# A minibinder against a GST N-terminal domain-containing protein

The target is a GST N-terminal domain-containing protein from Gammaproteobacteria: MLHWLTSLISKPLRRDPARQRQVDQETSRLALYQFPLCPFCIKVNRVIRKLNLKIEQRNAASDPNWADELQQLGGKLQTPCLKIEQKDGDRWLYESDDIIRYLRQRFATSRDLSKDHIA

The starting binder has 71 residues: QHRSRSLSAEEIIELFRKAAASKSRSSRRDYHEATEAFINYIRENGPDSEDARRIRRAYLIANIIMLLLLD

Predicted complex (target, then binder):
């Protein structure tokens, strides 16, 4: 809870508008399957906010269609899971730490990270 | 009874309690097992039974405890 309050006052990563538009195009191909209030989902969503990303949220606890898709196509009914649309099929990335590593590798440069305070 | 069916409400509640009580890697596995079992319980029994509400309470308590530990 206290960590949530401090994350609300830290500002998200800023990009020039053209790069942010490119990032938003790329994140439009991502969806996060999540359970609200799940600690691991909250952890991922903190990073999404910090990196200034727009990623569709799919509530698998309240929507049986998302739960069924997660189970049948993803392979297990576990959240968080990041669905990554690709030309040769969708990738289903489980585990909050792996999702966070993926998002940082793809959407944060080392220069941008050196300008942000350690959270 | 074949174990591939749903866990009982008491078994699911215990899994959430174990997950919240431990600070090890088994805590994450217990939590994920519990949440999968909870959703399957809802799919088989509906969300509004007394036992479903008991499981949901255990789920919410576990979330609060684990969220405080993440901080």
């Amino acid at each position: 809870m206290l960590h949530w309050l401090t994350s609300l006052i830290s500002k998200p990563l800023r990009r020039d508008p053209a790069r942010q538009r490119q990032v938003d195009q790329e994140t439009s191909r991502l969806a996060l399957y999540q359970f609200p209030l799940c600690p691991f989902c909250i952890k991922v969503n903190r990073v999404i906010r910090k990196l200034n990303l727009k990623i569709e949220q799919r509530n698998a606890a309240s929507d049986p269609n998302w739960a069924d898709e997660l189970q049948q196509l993803g392979g297990k009914l576990q959240t968080p899971c990041l669905k990554i649309e690709q030309k040769d099929g969708d990738r289903w990335l489980y585990e909050s730490d792996d999702i966070i590593r993926y998002l940082r590798q793809r959407f944060a440069t080392s220069r941008d990270l050196s300008k942000d305070h350690i959270a | 009874q074949h174990r591939s069916r749903s866990l009982s409400a008491e078994e699911i509640i215990e899994l959430f309690r174990k997950a919240a009580a431990s600070k090890s890697r088994s805590s994450r596995r217990d939590y994920h097992e519990a949440t999968e079992a909870f959703i399957n319980y809802i799919r088989e029994n509906g969300p509004d039974s007394e036992d479903a509400r008991r499981i949901r309470r255990a789920y919410l308590i576990a979330n609060i405890i684990m969220l405080l530990l993440l901080d």

The site centers on a target loop, Phe35 to Cys38, that leads into helical Pro39 and Phe40. Nearby lie the target's Leu77, on another loop, and Asp68, on a helix. The binder meets this largely nonpolar surface with its helices 2 and 3.

All structures and binding changes here are computed, not measured. Each trial places mutations in the best binder so far, called the current lead.

## Helix 2 beside the target's Leu77

Trial 1 makes Glu36Leu and Arg43Tyr, and the predicted interface is far less stable. In the current lead, Glu36 rests on the target's Leu77, while Arg43 forms a salt bridge with its Asp68 and a hydrogen bond with its Gln71. Tyrosine cannot supply that positive charge, a possible cause, but the variant has no reliable pose to inspect.

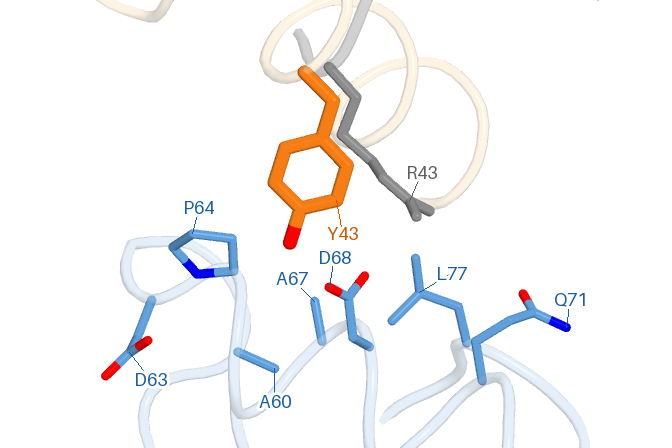
Arg43Tyr near the target's Asp68, Gln71 and Leu77, with the old side chain gray, the new one orange and target residues blue. The close-ups each come from a single predicted structure, whose polar contacts are dashed; the text goes by what most predictions agree on, which may be fewer bonds.

Trial 2 makes Glu36Ala and Asn40Leu, and this variant outperforms the current lead in predicted binding. Ala36 keeps the contact with the target's Leu77, and Leu40 settles against that same residue, which Asn40 only grazed. Nonpolar neighbors plausibly suit a leucine better than an acid and an amide do. Both mutations are carried forward.

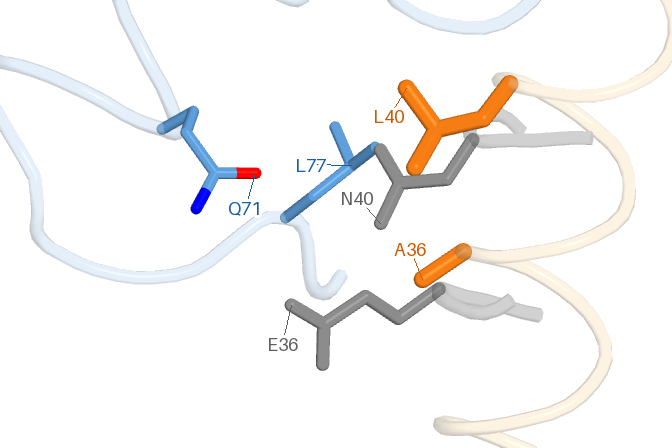
Glu36Ala and Asn40Leu beside the target's Leu77 and Gln71.

## The two helices around the target's Pro39 and Phe40

Trial 3 tries Asn63Ser and Met66Ile on helix 3, and the computed verdict is neutral. Asn63 hydrogen-bonds to the target's Leu37 backbone and lies against its Pro39, whereas the shorter serine only brushes them. Ile66 adds the target's Pro39 to methionine's contact with Phe40, and the binder's Tyr59 gains a hydrogen bond to the target's Cys38 backbone. Gains and losses may cancel, and the current lead stays.

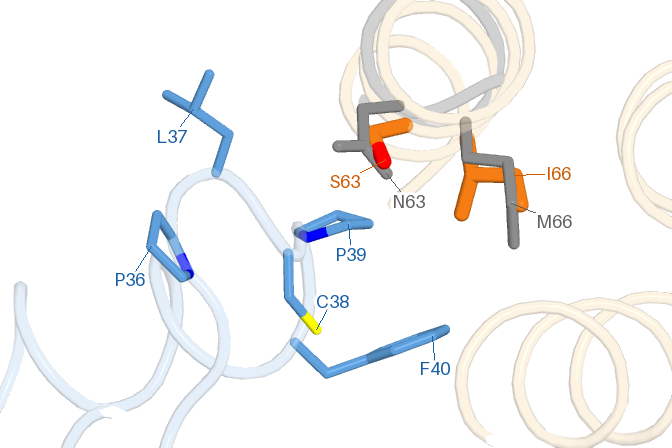
Asn63Ser and Met66Ile along the target's Pro36 to Phe40.

After trial 4, Arg28Ile on helix 2 with Asn63Ile, the modelled interface is much less stable. Ile28 still touches the target's Phe40 but loses arginine's salt bridge to Glu95. Ile63 lies against the target's Leu37 and Pro39 without a hydrogen bond, and the binder's Tyr31 slips off that proline. Serine also gave up the hydrogen bond, so isoleucine's branched bulk or the change at 28 may matter more.

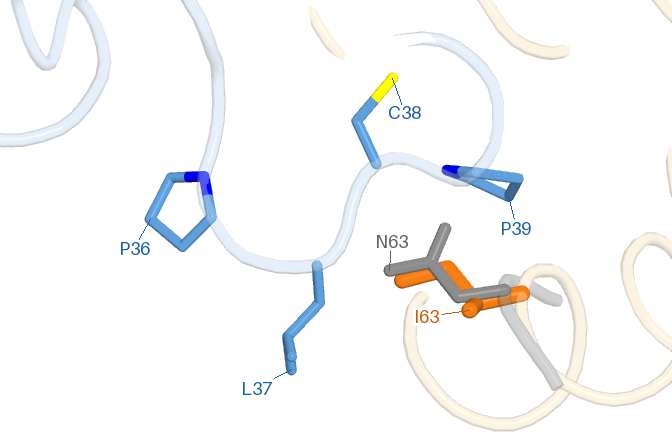
Asn63Ile beside the target's Leu37 and Pro39.

Trial 5 combines Met66Ile, Leu68Arg and Asp71Gln at the binder's C-terminal end, and predicted binding surpasses the current lead's. Ile66 again covers the target's Pro39 as well as Phe40, a natural pairing of an aliphatic side chain with two rings. Positions 68 and 71 give up faint contacts with the target's N-terminus. Ile66 also appeared in neutral trial 3, so it cannot take sole credit. All three are kept.

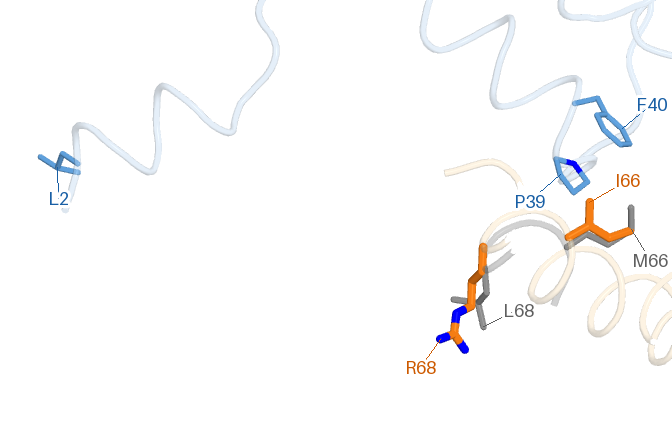
Met66Ile and Leu68Arg with the target's Leu2, Pro39 and Phe40.

For trial 6, Ile39Met on helix 2 with Ile66Tyr, the predicted verdict is unfavorable. Ile39 sits among the target's Phe35, Ala61 and Leu77, and methionine misses Ala61. Tyr66 holds the target's Phe40 but not Pro39. The binder's Leu60 picks up the target's Leu37, but Arg28 loses its salt bridge and Leu67 leaves the target's Ile42. The longer side chains may fit less snugly, and neither is kept.

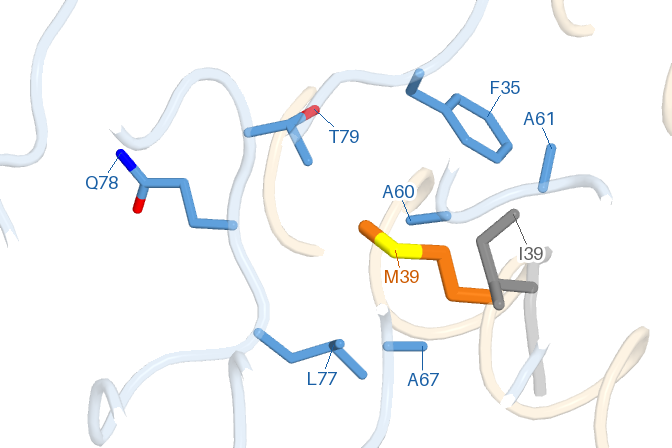
Ile39Met among the target's Phe35, Ala61 and Leu77.

## Polar and nonpolar contacts across the site

With Arg43Ala and Asn63Asp in trial 7, the computed interface is far less stable. Alanine cannot reach the target's Asp68. Asp63 stays on the target's Pro39 but loses the hydrogen bond to Leu37, and unlike asparagine it has no side-chain hydrogen to donate to a backbone carbonyl. The binder's Arg28 and Leu67 lose contacts too, and Ile39 shifts from the target's Ala61 to Ala60. Either mutation could be responsible.

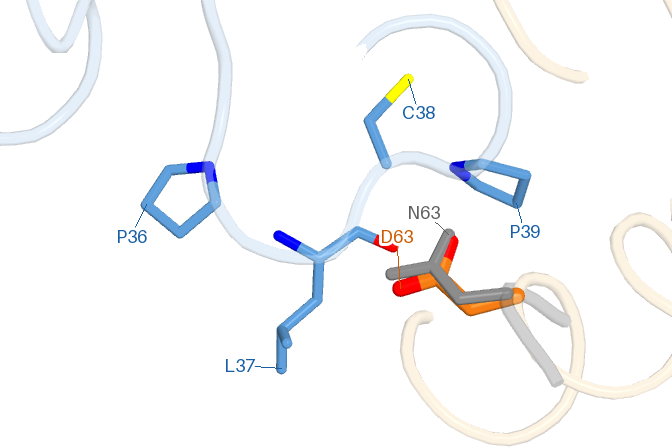
Asn63Asp next to the target's Leu37 and Pro39.

Trial 8 introduces Ile39Asp and Asn63Leu, and the variant falls far short of the current lead in predicted binding. No trustworthy pose emerges, so only the old contacts can guide us. Aspartate would put a charge among the target's Phe35, Ala61 and Leu77, probably at a high cost in lost hydration. Leucine would replace a hydrogen-bonding amide with nonpolar bulk.

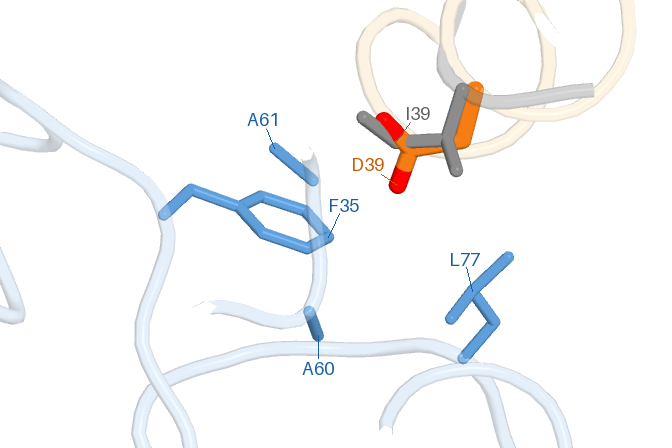
Ile39Asp, laid onto the earlier design's pose, with the target's Phe35, Ala61 and Leu77.

Trial 9 pairs Tyr31Glu on helix 2 with Leu70Phe on helix 3, and the computed verdict is strongly unfavorable. Tyr31 spreads its ring over the target's Cys38, Pro39 and Phe40, and Leu70 shares the last two. Glutamate is a poor chemical match for that patch, and phenylalanine might crowd it. The variant's placement is too uncertain to check either idea.

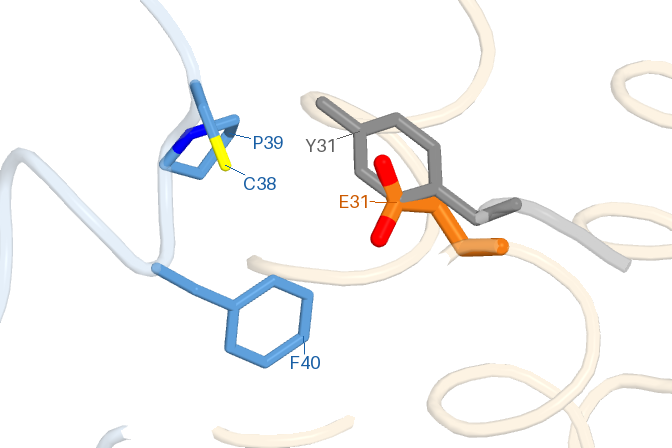
Tyr31Glu by the target's Cys38, Pro39 and Phe40.

## Helix 2 against the target's Phe35

After Thr35Ala and Ile39Val in trial 10, the predicted interface is more stable. Ala35 touches the target's Phe35 as threonine did, and Val39 keeps isoleucine's partners, the target's Phe35, Ala61 and Leu77. The binder's Arg28 even loses its salt bridge to the target's Glu95, so the contacts do not explain the gain. Smaller side chains may let the helix seat more comfortably. This becomes the current lead.

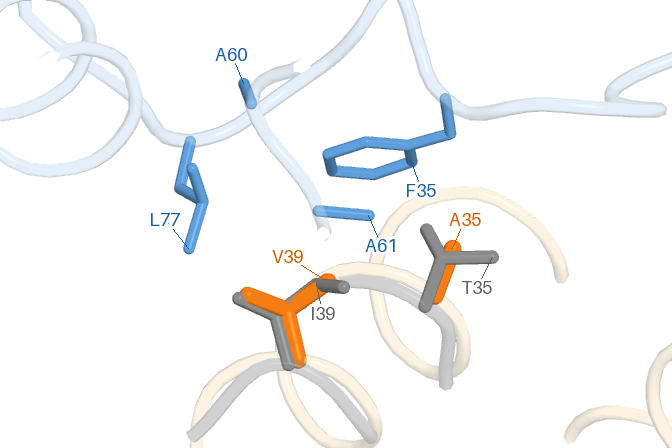
Thr35Ala and Ile39Val with the target's Phe35, Ala61 and Leu77.

## The binder's N-terminus and the edges of the site

Trial 11 makes His2Asn and Ser6Asn, and predicted binding parallels the current lead's. Both positions lie in the binder's N-terminal loop and have no lasting contact with the target before or after. Exchanging polar residues there probably changes little, and neither mutation is adopted.

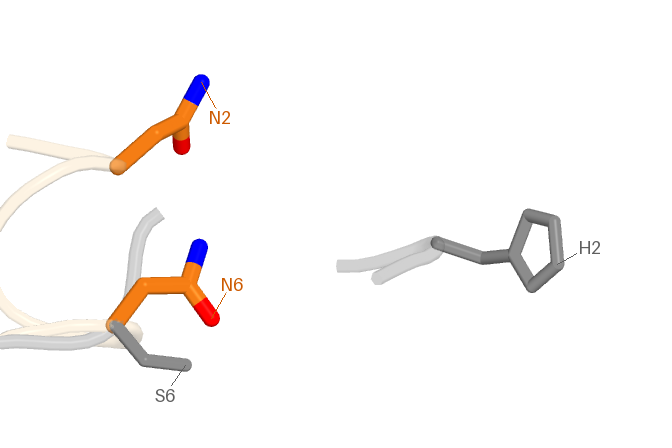
His2Asn and Ser6Asn, with the old binder laid onto the new pose and no target residue close enough to draw.

For trial 12, Arg43Gln with Tyr59Ile on helix 3, the modelled verdict is heavily unfavorable. Arg43 lies along the target's Pro64 and pairs with its Asp68, while uncharged glutamine only skims Pro64 and Ala67. Tyr59 hydrogen-bonds to the target's Pro36 backbone, and isoleucine, with no hydroxyl, loses touch. The binder's Ile66 also leaves the target's Phe40. Losing polar anchors on both helices plausibly loosens the whole fit.

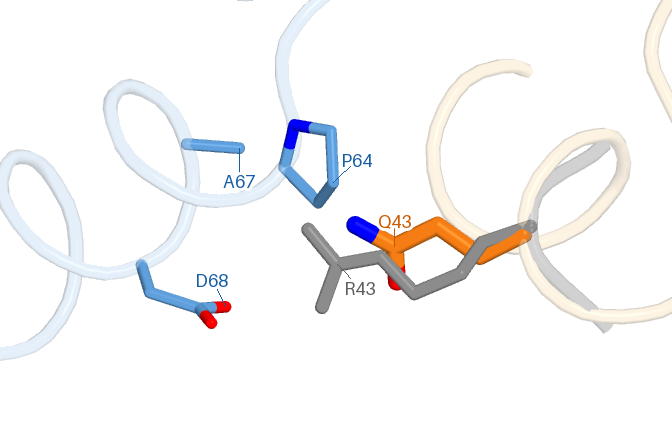
Arg43Gln facing the target's Pro64, Ala67 and Asp68.

With Arg28Lys and Leu69Lys in trial 13, the predicted interface is about as stable as before. Arg28 now pairs with the target's Asp97, touches its Phe40 and sits near its like-charged Lys43. Lysine keeps Phe40 and pairs with Glu95 instead, suggesting that either long, positive side chain serves. Position 69 on helix 3 makes no steady target contact with either residue. The current lead stands.

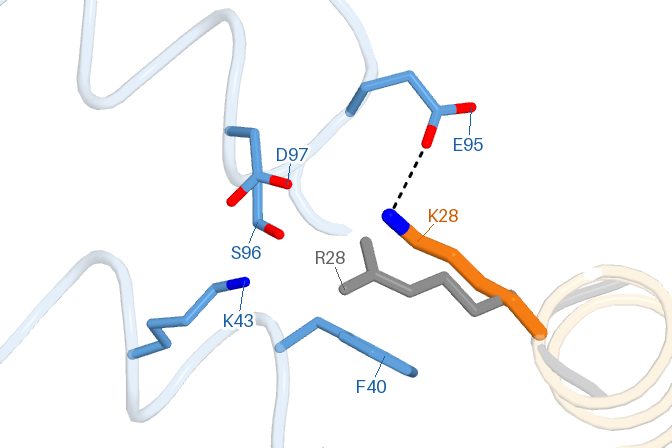
Arg28Lys among the target's Phe40, Lys43, Glu95 and Asp97.

## Along the target's Phe35 to Phe40

Trial 14 tests Tyr31Trp and Ile66Leu, and the variant underperforms the current lead in predicted binding. Tryptophan keeps tyrosine's contacts and adds the target's Phe35, and the binder's Arg28 regains the target's Glu95. Leu66, however, holds only the target's Pro39 and lets go of Phe40. That gap, or crowding by the larger ring, may outweigh the added contacts.

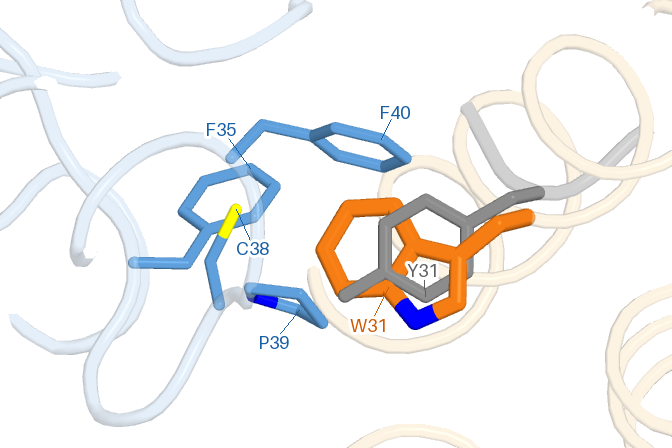
Tyr31Trp over the target's Phe35, Cys38, Pro39 and Phe40.

Trial 15 makes Ser27Met on helix 2 and Asn63Ser, and the computed verdict is neutral. Ser27 has no steady partner, and methionine only grazes the target's Phe40. Ser63 again gives up asparagine's hydrogen bond, while the binder's Tyr59 again gains one to the target's Cys38 backbone, which may compensate. Neither mutation is kept.

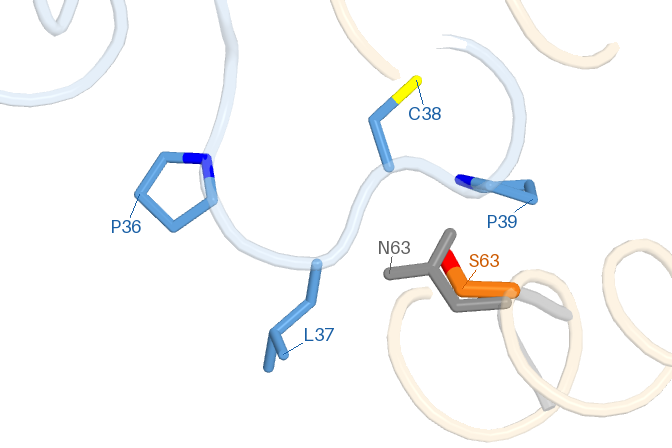
Asn63Ser beside the target's Pro36 to Pro39.

After Leu60Glu and Asn63Ser in trial 16, the modelled interface is about as stable as the current lead's. Position 60 on helix 3 only brushes the target's Leu37 with either side chain, so a charge there probably stays hydrated. Ser63 lacks the hydrogen bond but lies against Leu37, as the binder's Tyr59 now does. The current lead is unchanged.

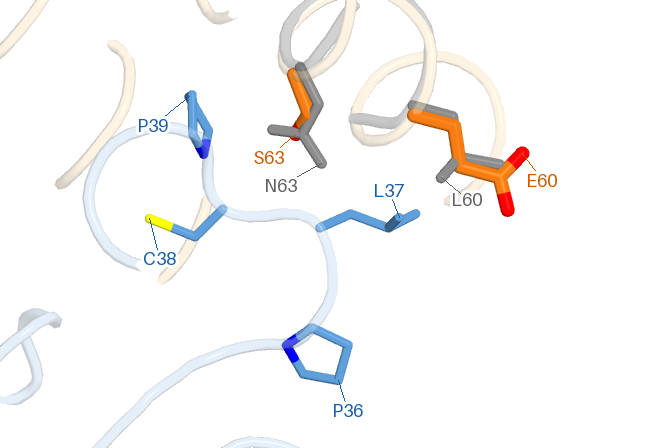
Leu60Glu and Asn63Ser near the target's Leu37 and Pro39.

## What this target wants

The best design comes from trial 10 and carries Thr35Ala, Glu36Ala, Ile39Val, Asn40Leu, Met66Ile, Leu68Arg and Asp71Gln. It has a confidently modelled interface and is predicted to bind far better than the starting binder.

Its sequence is: QHRSRSLSAEEIIELFRKAAASKSRSSRRDYHEAAAAFVLYIRENGPDSEDARRIRRAYLIANIIILRLLQ

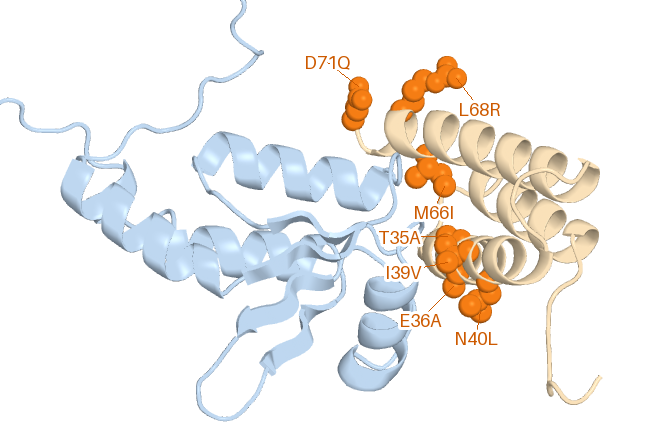
The final complex, with the target pale blue, the binder pale orange and side chains that differ from the start as orange spheres.

Since mutations always came in groups, the lessons for single positions are inferences. The predictions favor compact nonpolar side chains on the binder's helix 2, with Ala35, Ala36, Val39 and Leu40 covering the target's Phe35, Ala61 and Leu77. The target's Pro39 and Phe40 are best served by the binder's Tyr31, Ile66 and Leu70, with His32 and Leu67 alongside.

Around this core, the predictions favor polar anchors on the binder: Arg43 for the target's Asp68, arginine or lysine at 28 for its Glu95 or Asp97, and Tyr59 for its loop backbone. Binder position 63 appears to want a small, uncharged polar residue, asparagine or serine.

The predictions argue against acids at binder positions 31, 39 and 63, and against bulky nonpolar residues at 63. Larger rings at 31, 66 and 70, methionine at 39 and leucine at 66 also appear only in variants that fare worse. Every variant that replaces the binder's Arg43 is predicted to bind far worse, so that charge is one to keep.